Substitutions in a minibinder against an Acidobacteriota carrier domain-containing protein

Target, a carrier domain-containing protein from Acidobacteriota (possibly one domain of it): MLDWTMGLDLVEIVMRTEEEFDIEISDPEAEAIKTPGELINFVKTRPEVVRQELKEEEIRNRIWSILEDELGIKREEWTDNSRFIEDMNAG

Starting binder: SLSPVRQLIGLPEDSGVSPDDFVESVSDEELHRRVEAGLERVLGAGPSEKKLRKVVRILERAARRSPPRDAATYRRLAAVVERMRRRAAQ

The two are predicted to dock like this:
Amino acid sequence: MLDWTMGLDLVEIVMRTEEEFDIEISDPEAEAIKTPGELINFVKTRPEVVRQELKEEEIRNRIWSILEDELGIKREEWTDNSRFIEDMNAG
Amino acid sequence: SLSPVRQLIGLPEDSGVSPDDFVESVSDEELHRRVEAGLERVLGAGPSEKKLRKVVRILERAARRSPPRDAATYRRLAAVVERMRRRAAQ
């Protein structure tokens, strides 16, 4: 479920990810995802995504494109282990 | 789910009233007041045009993924916030 207190950036990132990969991310799942690496791992294990036969590199590229758009960041400044709120200024 | 609507319009879970029923029953004026107050609680006073645009996009995405009645509720809220966005842009 959308929780406005997560911050508008994170809400949009989650919703764009759901749309991009045709998956559903529950509120508890979204709350548990704190880093790009965690989001990538969540997405790549979804049956809906596995059926698309996407390589992890393609999944990673699409997620990072969403992150760059929504956060106004350059991919090279951060890593899969960077935290959305604390490190990447997601609000 | 209509839980995000409850947060924006200040409709408690324990009210026994569904958000669709509530939104259909209230005046546009009352809905506007509630949404403005809800956004102030979440975003702080005087949210920027940029933040309001994000809220509109989020509500529109929610509408697209919802059953028809819930979608109508999300779209009505999006329209309220879009009016707020236009005023903030002036």

All structures and binding changes here are computational predictions, not experimental observations.

Trial 1. Problem: In what direction, if any, would K51R+A62V move predicted binding? Solution: It stays about level, so the starting binder remains the working design. Both sites lie in binder helix 4. Lys51 rests against target Leu8, which arginine only grazes, while Val62 reaches target Met15 better than the small alanine does. A loss and a gain may cancel, or neither may matter much.

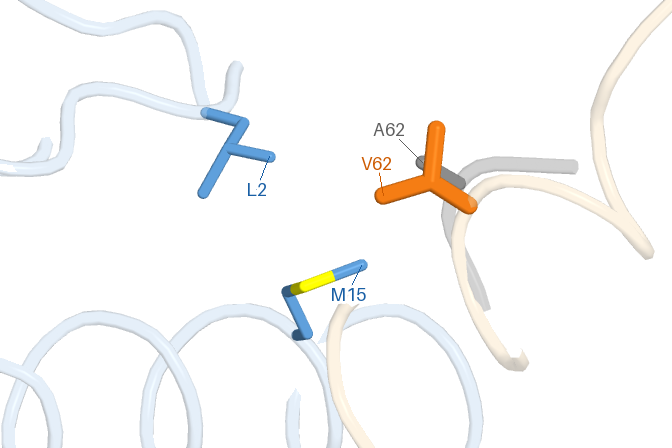
A62V beside target Leu2 and Met15, with the old side chain gray, the new one orange and target residues blue. Here and below, any dashes link polar atoms that lie close in one sampled model; a bond that most other predictions lack is treated as absent in the text.

Trial 2. Problem: Does L43M+V55I leave the modelled affinity intact? Solution: No, it drops sharply. Met43, in binder helix 3, keeps leucine's contact with target Leu8. In helix 4, Val55 touches both target Trp4 and Leu8, but isoleucine keeps only Leu8. Binder Ile58 and Leu59 also lose Trp4, suggesting that the pair disturbs the fit around that ring.

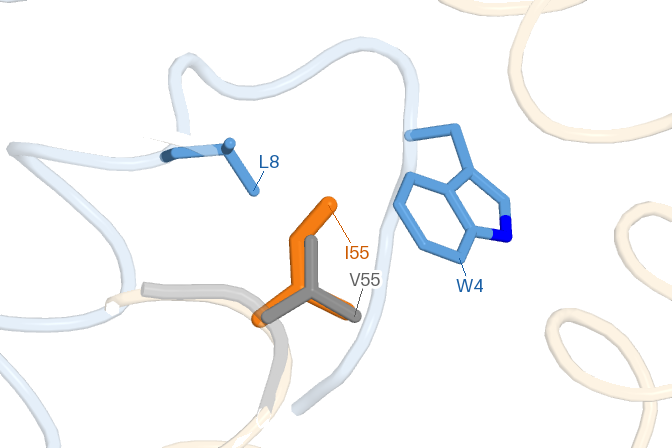
V55I with target Trp4 and Leu8.

Trial 3. Problem: What happens to binding if we go with Q7F+R61K? Solution: It is predicted to get much weaker, and the complex cannot be modelled reliably. In the working design, binder Gln7 (helix 1) lies against target Trp4, while Arg61 (helix 4) lies along target Met15 and Arg16 and forms a salt bridge with Glu19. Lysine keeps the charge but lacks arginine's broad, flat tip, and phenylalanine adds bulk. Either could be responsible.

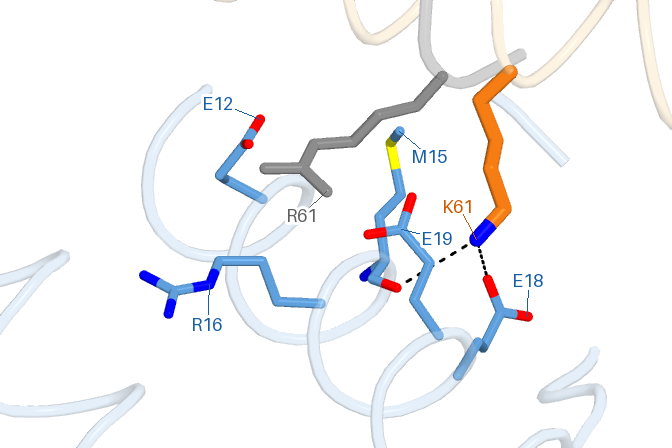
R61K near target Glu12, Met15, Arg16, Glu18 and Glu19.

Trial 4. Problem: Does L8Y bring about stronger binding than the working design's? Solution: No, predicted binding weakens. Tyrosine in binder helix 1 still touches target Trp4, as leucine does. However, binder Pro4 loses its backbone hydrogen bond to Trp4, and Gln7 loses contact with that residue. The larger ring probably displaces its neighbors.

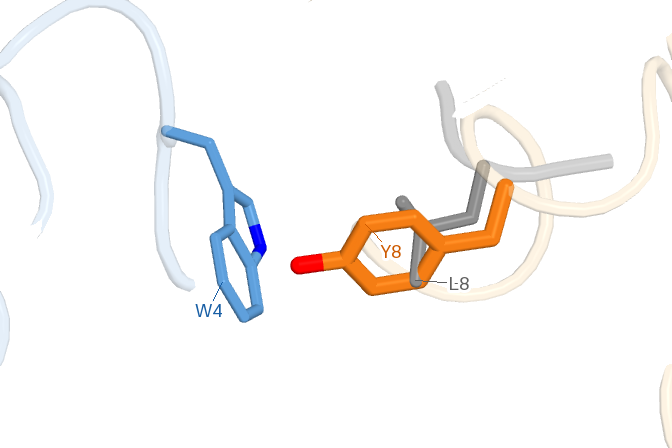
L8Y next to target Trp4.

Trial 5. Problem: Does V42I do anything to binding at all? Solution: Yes, it strengthens predicted binding, and the variant becomes the working design. Both valine and isoleucine reach target Trp4 from binder helix 3. The extra carbon plausibly fills the space beside the ring more snugly, although no new contact appears. Binder Ser3 and Leu8 even lose theirs, with target Met1 and Trp4 respectively.

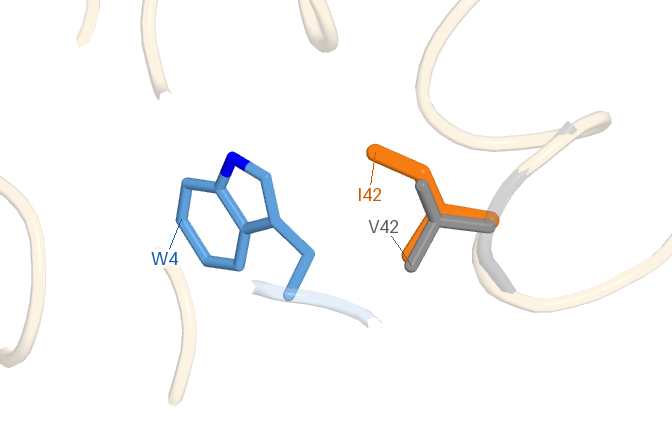
V42I against target Trp4.

Trial 6. Problem: Can you tell whether P4W+V55I compromises binding? Solution: It does, severely, in the prediction. Replacing Pro4 in binder helix 1 with tryptophan keeps contact with target Leu2 and Trp4 and adds Asp3, but forfeits the backbone hydrogen bond. Ile55 retains valine's partners this time. Binder Leu8 and Leu39 gain contact with target Trp4 while Ile58 and Leu59 lose it, so the added bulk seems to shift the ring away from helix 4.

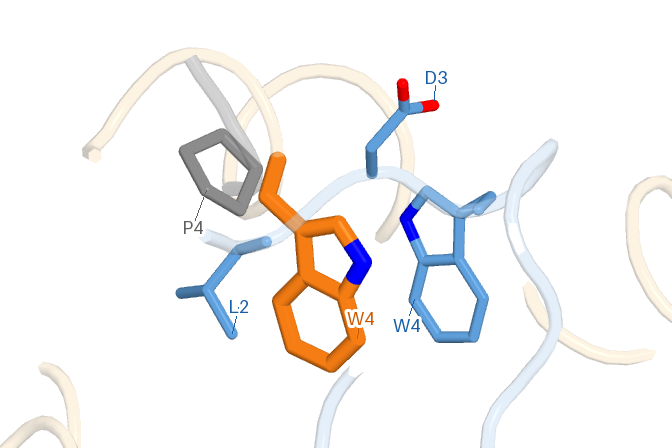
P4W with target Leu2, Asp3 and Trp4.

Trial 7. Problem: Which way, if any, would L43A+I58V move predicted binding? Solution: Steeply downward. Binder Ala43 no longer reaches target Leu8. In helix 4, Ile58 spans target Leu2, Trp4, Leu8, Val11 and Glu12, but valine gives up Leu8 and Glu12. Salt bridges rearrange, with two gained and one lost, yet apparently cannot make up for removing two hydrophobic partners of Leu8.

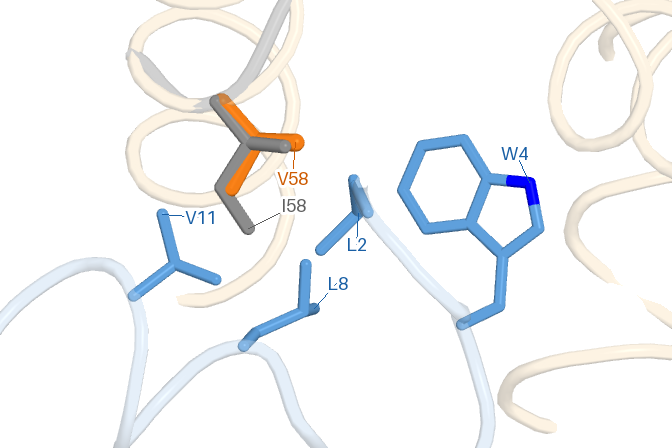
I58V with target Leu2, Trp4, Leu8 and Val11, the old binder laid onto the new pose.

Trial 8. Problem: Does the binder's affinity survive L43H+R65Q? Solution: No, the expected affinity falls heavily, and no dependable pose emerges. Histidine puts a polar ring where binder Leu43 meets the nonpolar target Leu8. Arg65, in binder helix 4, pairs with target Glu18 and Glu19, and both touches Met15 and hydrogen-bonds to its backbone. Neutral glutamine cannot form those salt bridges, so both substitutions are plausible causes.

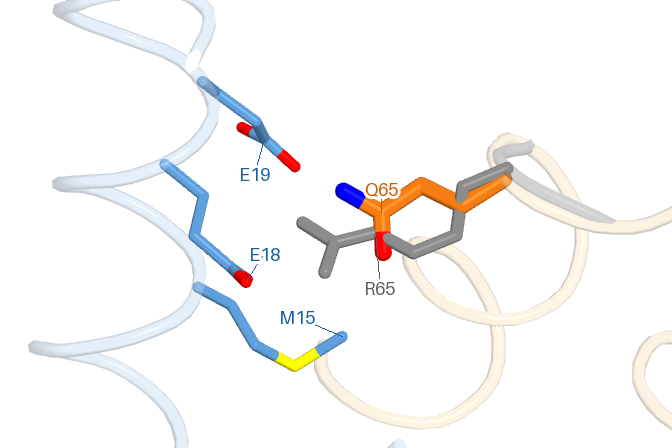
R65Q near target Met15, Glu18 and Glu19, the variant laid onto the earlier design's pose.

Trial 9. Problem: What becomes of binding if we choose L59F? Solution: It is predicted to weaken. Leu59, in binder helix 4, touches target Trp4, and phenylalanine reaches Leu2 as well. Binder Ile58 gains target Met15 and Arg64 pairs with Glu19, but Val55 and Ile58 both lose Trp4. The bigger side chain appears to crowd out useful packing.

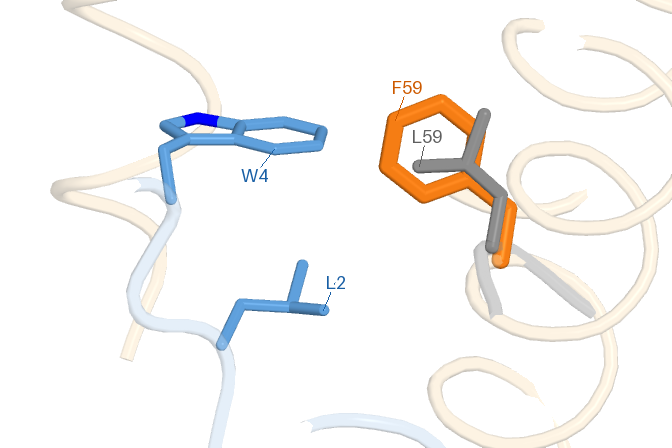
L59F with target Leu2 and Trp4.

Trial 10. Problem: Does Q7E+R57N give stronger binding than the working design? Solution: Yes, stronger binding is predicted, and both substitutions join V42I in the working design. Binder Glu7 lies against target Trp4 as glutamine did. In helix 4, Asn57 replaces arginine's salt bridge to target Glu12 with a hydrogen bond. Binder Lys54 gains a hydrogen bond to the target Glu70 backbone, and Ile58 reaches Met15. Helix 4 may sit better, though neither substitution can be credited separately.

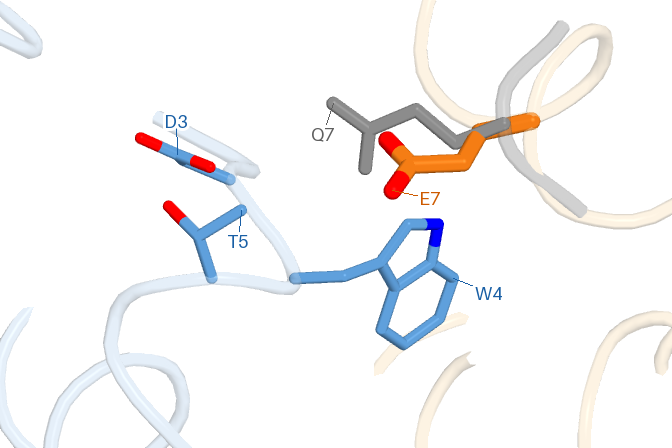
Q7E beside target Asp3, Trp4 and Thr5.

Trial 11. Problem: Does I42M+N57Y affect binding at all? Solution: Yes, predicted binding weakens greatly, and the binder's placement becomes uncertain. Flexible methionine replaces the branched binder Ile42 beside target Trp4, and bulky tyrosine replaces Asn57, which hydrogen-bonds to target Glu12. Either might fit poorly, but there are no trustworthy new contacts to decide it.

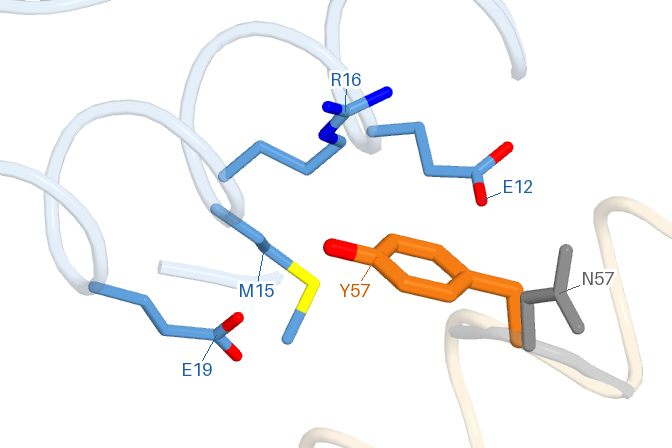
N57Y near target Glu12, Met15, Arg16 and Glu19, the variant laid onto the earlier design's pose.

Trial 12. Problem: Would you say K51E+R65Q compromises binding? Solution: Yes, modelled binding declines. Binder Glu51 keeps lysine's contact with target Leu8, but Gln65 only skims the Met15, Glu18 and Glu19 that arginine holds. Binder Lys54 also loses its links to target Glu12 and Glu70. Removing two positive charges and adding a negative one probably suits this acidic surface poorly.

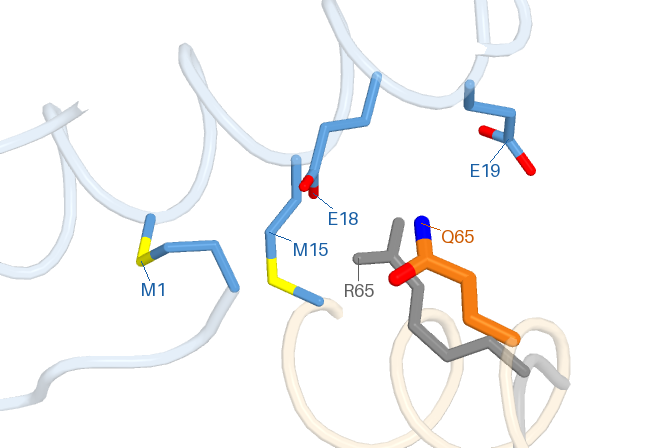
R65Q with target Met1, Met15, Glu18 and Glu19.

Trial 13. Problem: In what direction, if any, would I42V+I58V shift predicted binding? Solution: Far downward. Each binder site loses one carbon. Val42 still touches target Trp4, but undoes the substitution favored in trial 5. Val58 keeps all of isoleucine's partners except target Leu8, which it also lost in trial 7. Together they likely leave the hydrophobic center underfilled.

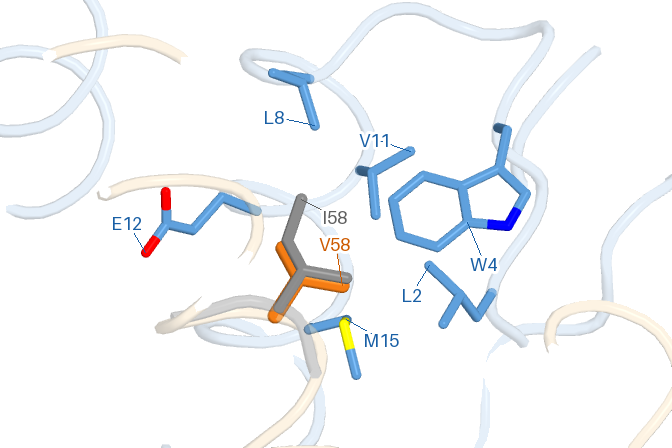
I58V among target Leu2, Trp4, Leu8, Val11, Glu12 and Met15.

Trial 14. Problem: Does R65Y preserve the binder's affinity? Solution: No, the computed affinity drops steeply. Binder Tyr65 touches and hydrogen-bonds to target Glu19, but arginine's two salt bridges and its hold on target Met15 are gone. As a lone substitution, it points to the value of a long, positive side chain here.

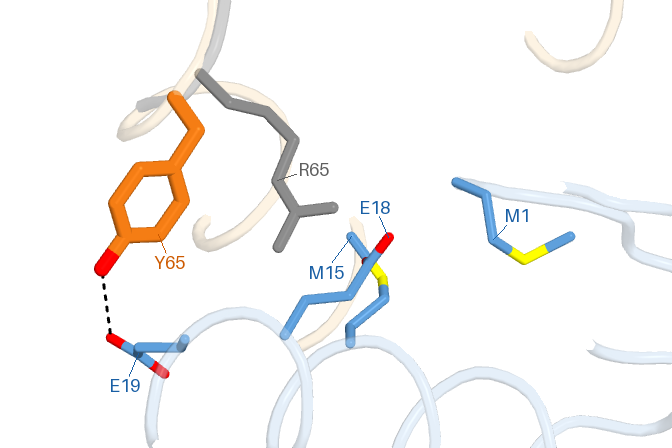
R65Y near target Met1, Met15, Glu18 and Glu19.

Trial 15. Problem: What happens to binding with P4S+I42V? Solution: It gets weaker in the prediction. Binder Ser4 keeps proline's contacts, including the backbone hydrogen bond, and Val42 still meets target Trp4. Binder Tyr74 gains target Leu2, but Val55 and Leu59 lose Trp4. Reverting position 42 could explain the decline, so serine's own effect is unclear.

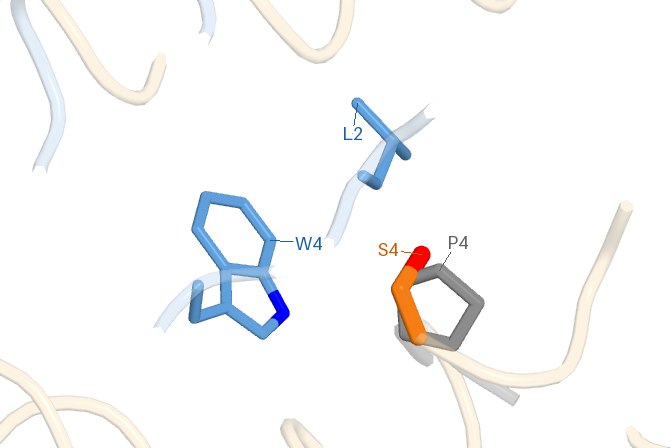
P4S with target Leu2 and Trp4.

Trial 16. Problem: Does I42R bring about stronger binding than the working design's? Solution: No, predicted binding is much weaker. Binder Arg42 still touches target Trp4 and adds a hydrogen bond to its backbone, and Tyr74 reaches target Leu2. However, binder Pro4 loses its own hydrogen bond to Trp4, and Glu7 and Ile58 lose contact with it. A long, charged side chain seems to disrupt this largely nonpolar pocket.

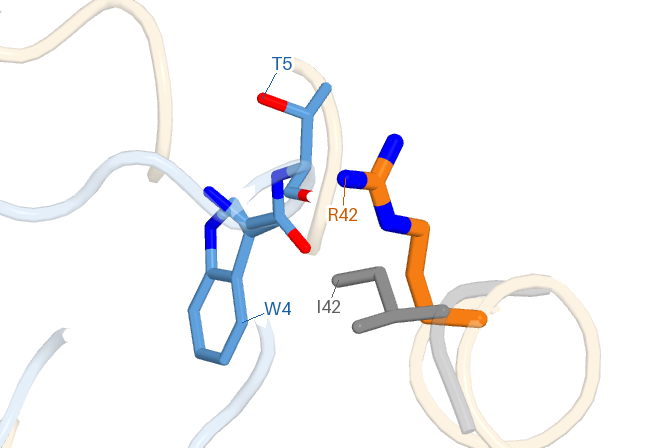
I42R with target Trp4 and Thr5.

The best design overall carries Q7E+V42I+R57N and is predicted, with a confidently modelled interface, to bind better than the starting binder.

Final binder: SLSPVRELIGLPEDSGVSPDDFVESVSDEELHRRVEAGLERILGAGPSEKKLRKVVNILERAARRSPPRDAATYRRLAAVVERMRRRAAQ

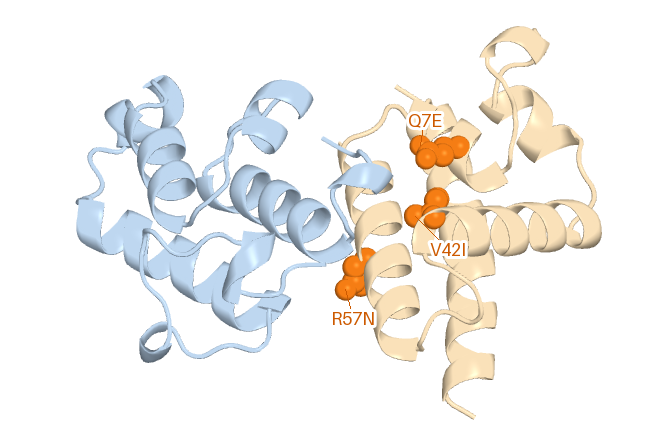
The final complex, with the target pale blue, the binder pale orange and side chains that differ from the start as orange spheres.

The predictions favor a close hydrophobic fit around target Trp4 and Leu8. Binder Pro4, Ile42, Val55, Ile58 and Leu59 surround Trp4, with Pro4 supplying a backbone hydrogen bond, while Leu43, Val55 and Ile58 cover Leu8. Medium-sized aliphatic side chains suit this center, and isoleucine is preferred to valine or arginine at position 42. Along the target's acidic surface, the favored design has binder Lys54 facing Asp9, Glu12 and Glu70, Arg61 facing Glu19, and Arg65 facing Glu18 and Glu19. Not every salt bridge is needed, since Asn57 is favored together with Glu7.

The predictions argue against tyrosine at binder position 8, phenylalanine at 59 and loss of arginine at 65. Shrinking Ile58, enlarging Val55 or replacing Leu43 also looks unfavorable, though each was tested only alongside another substitution.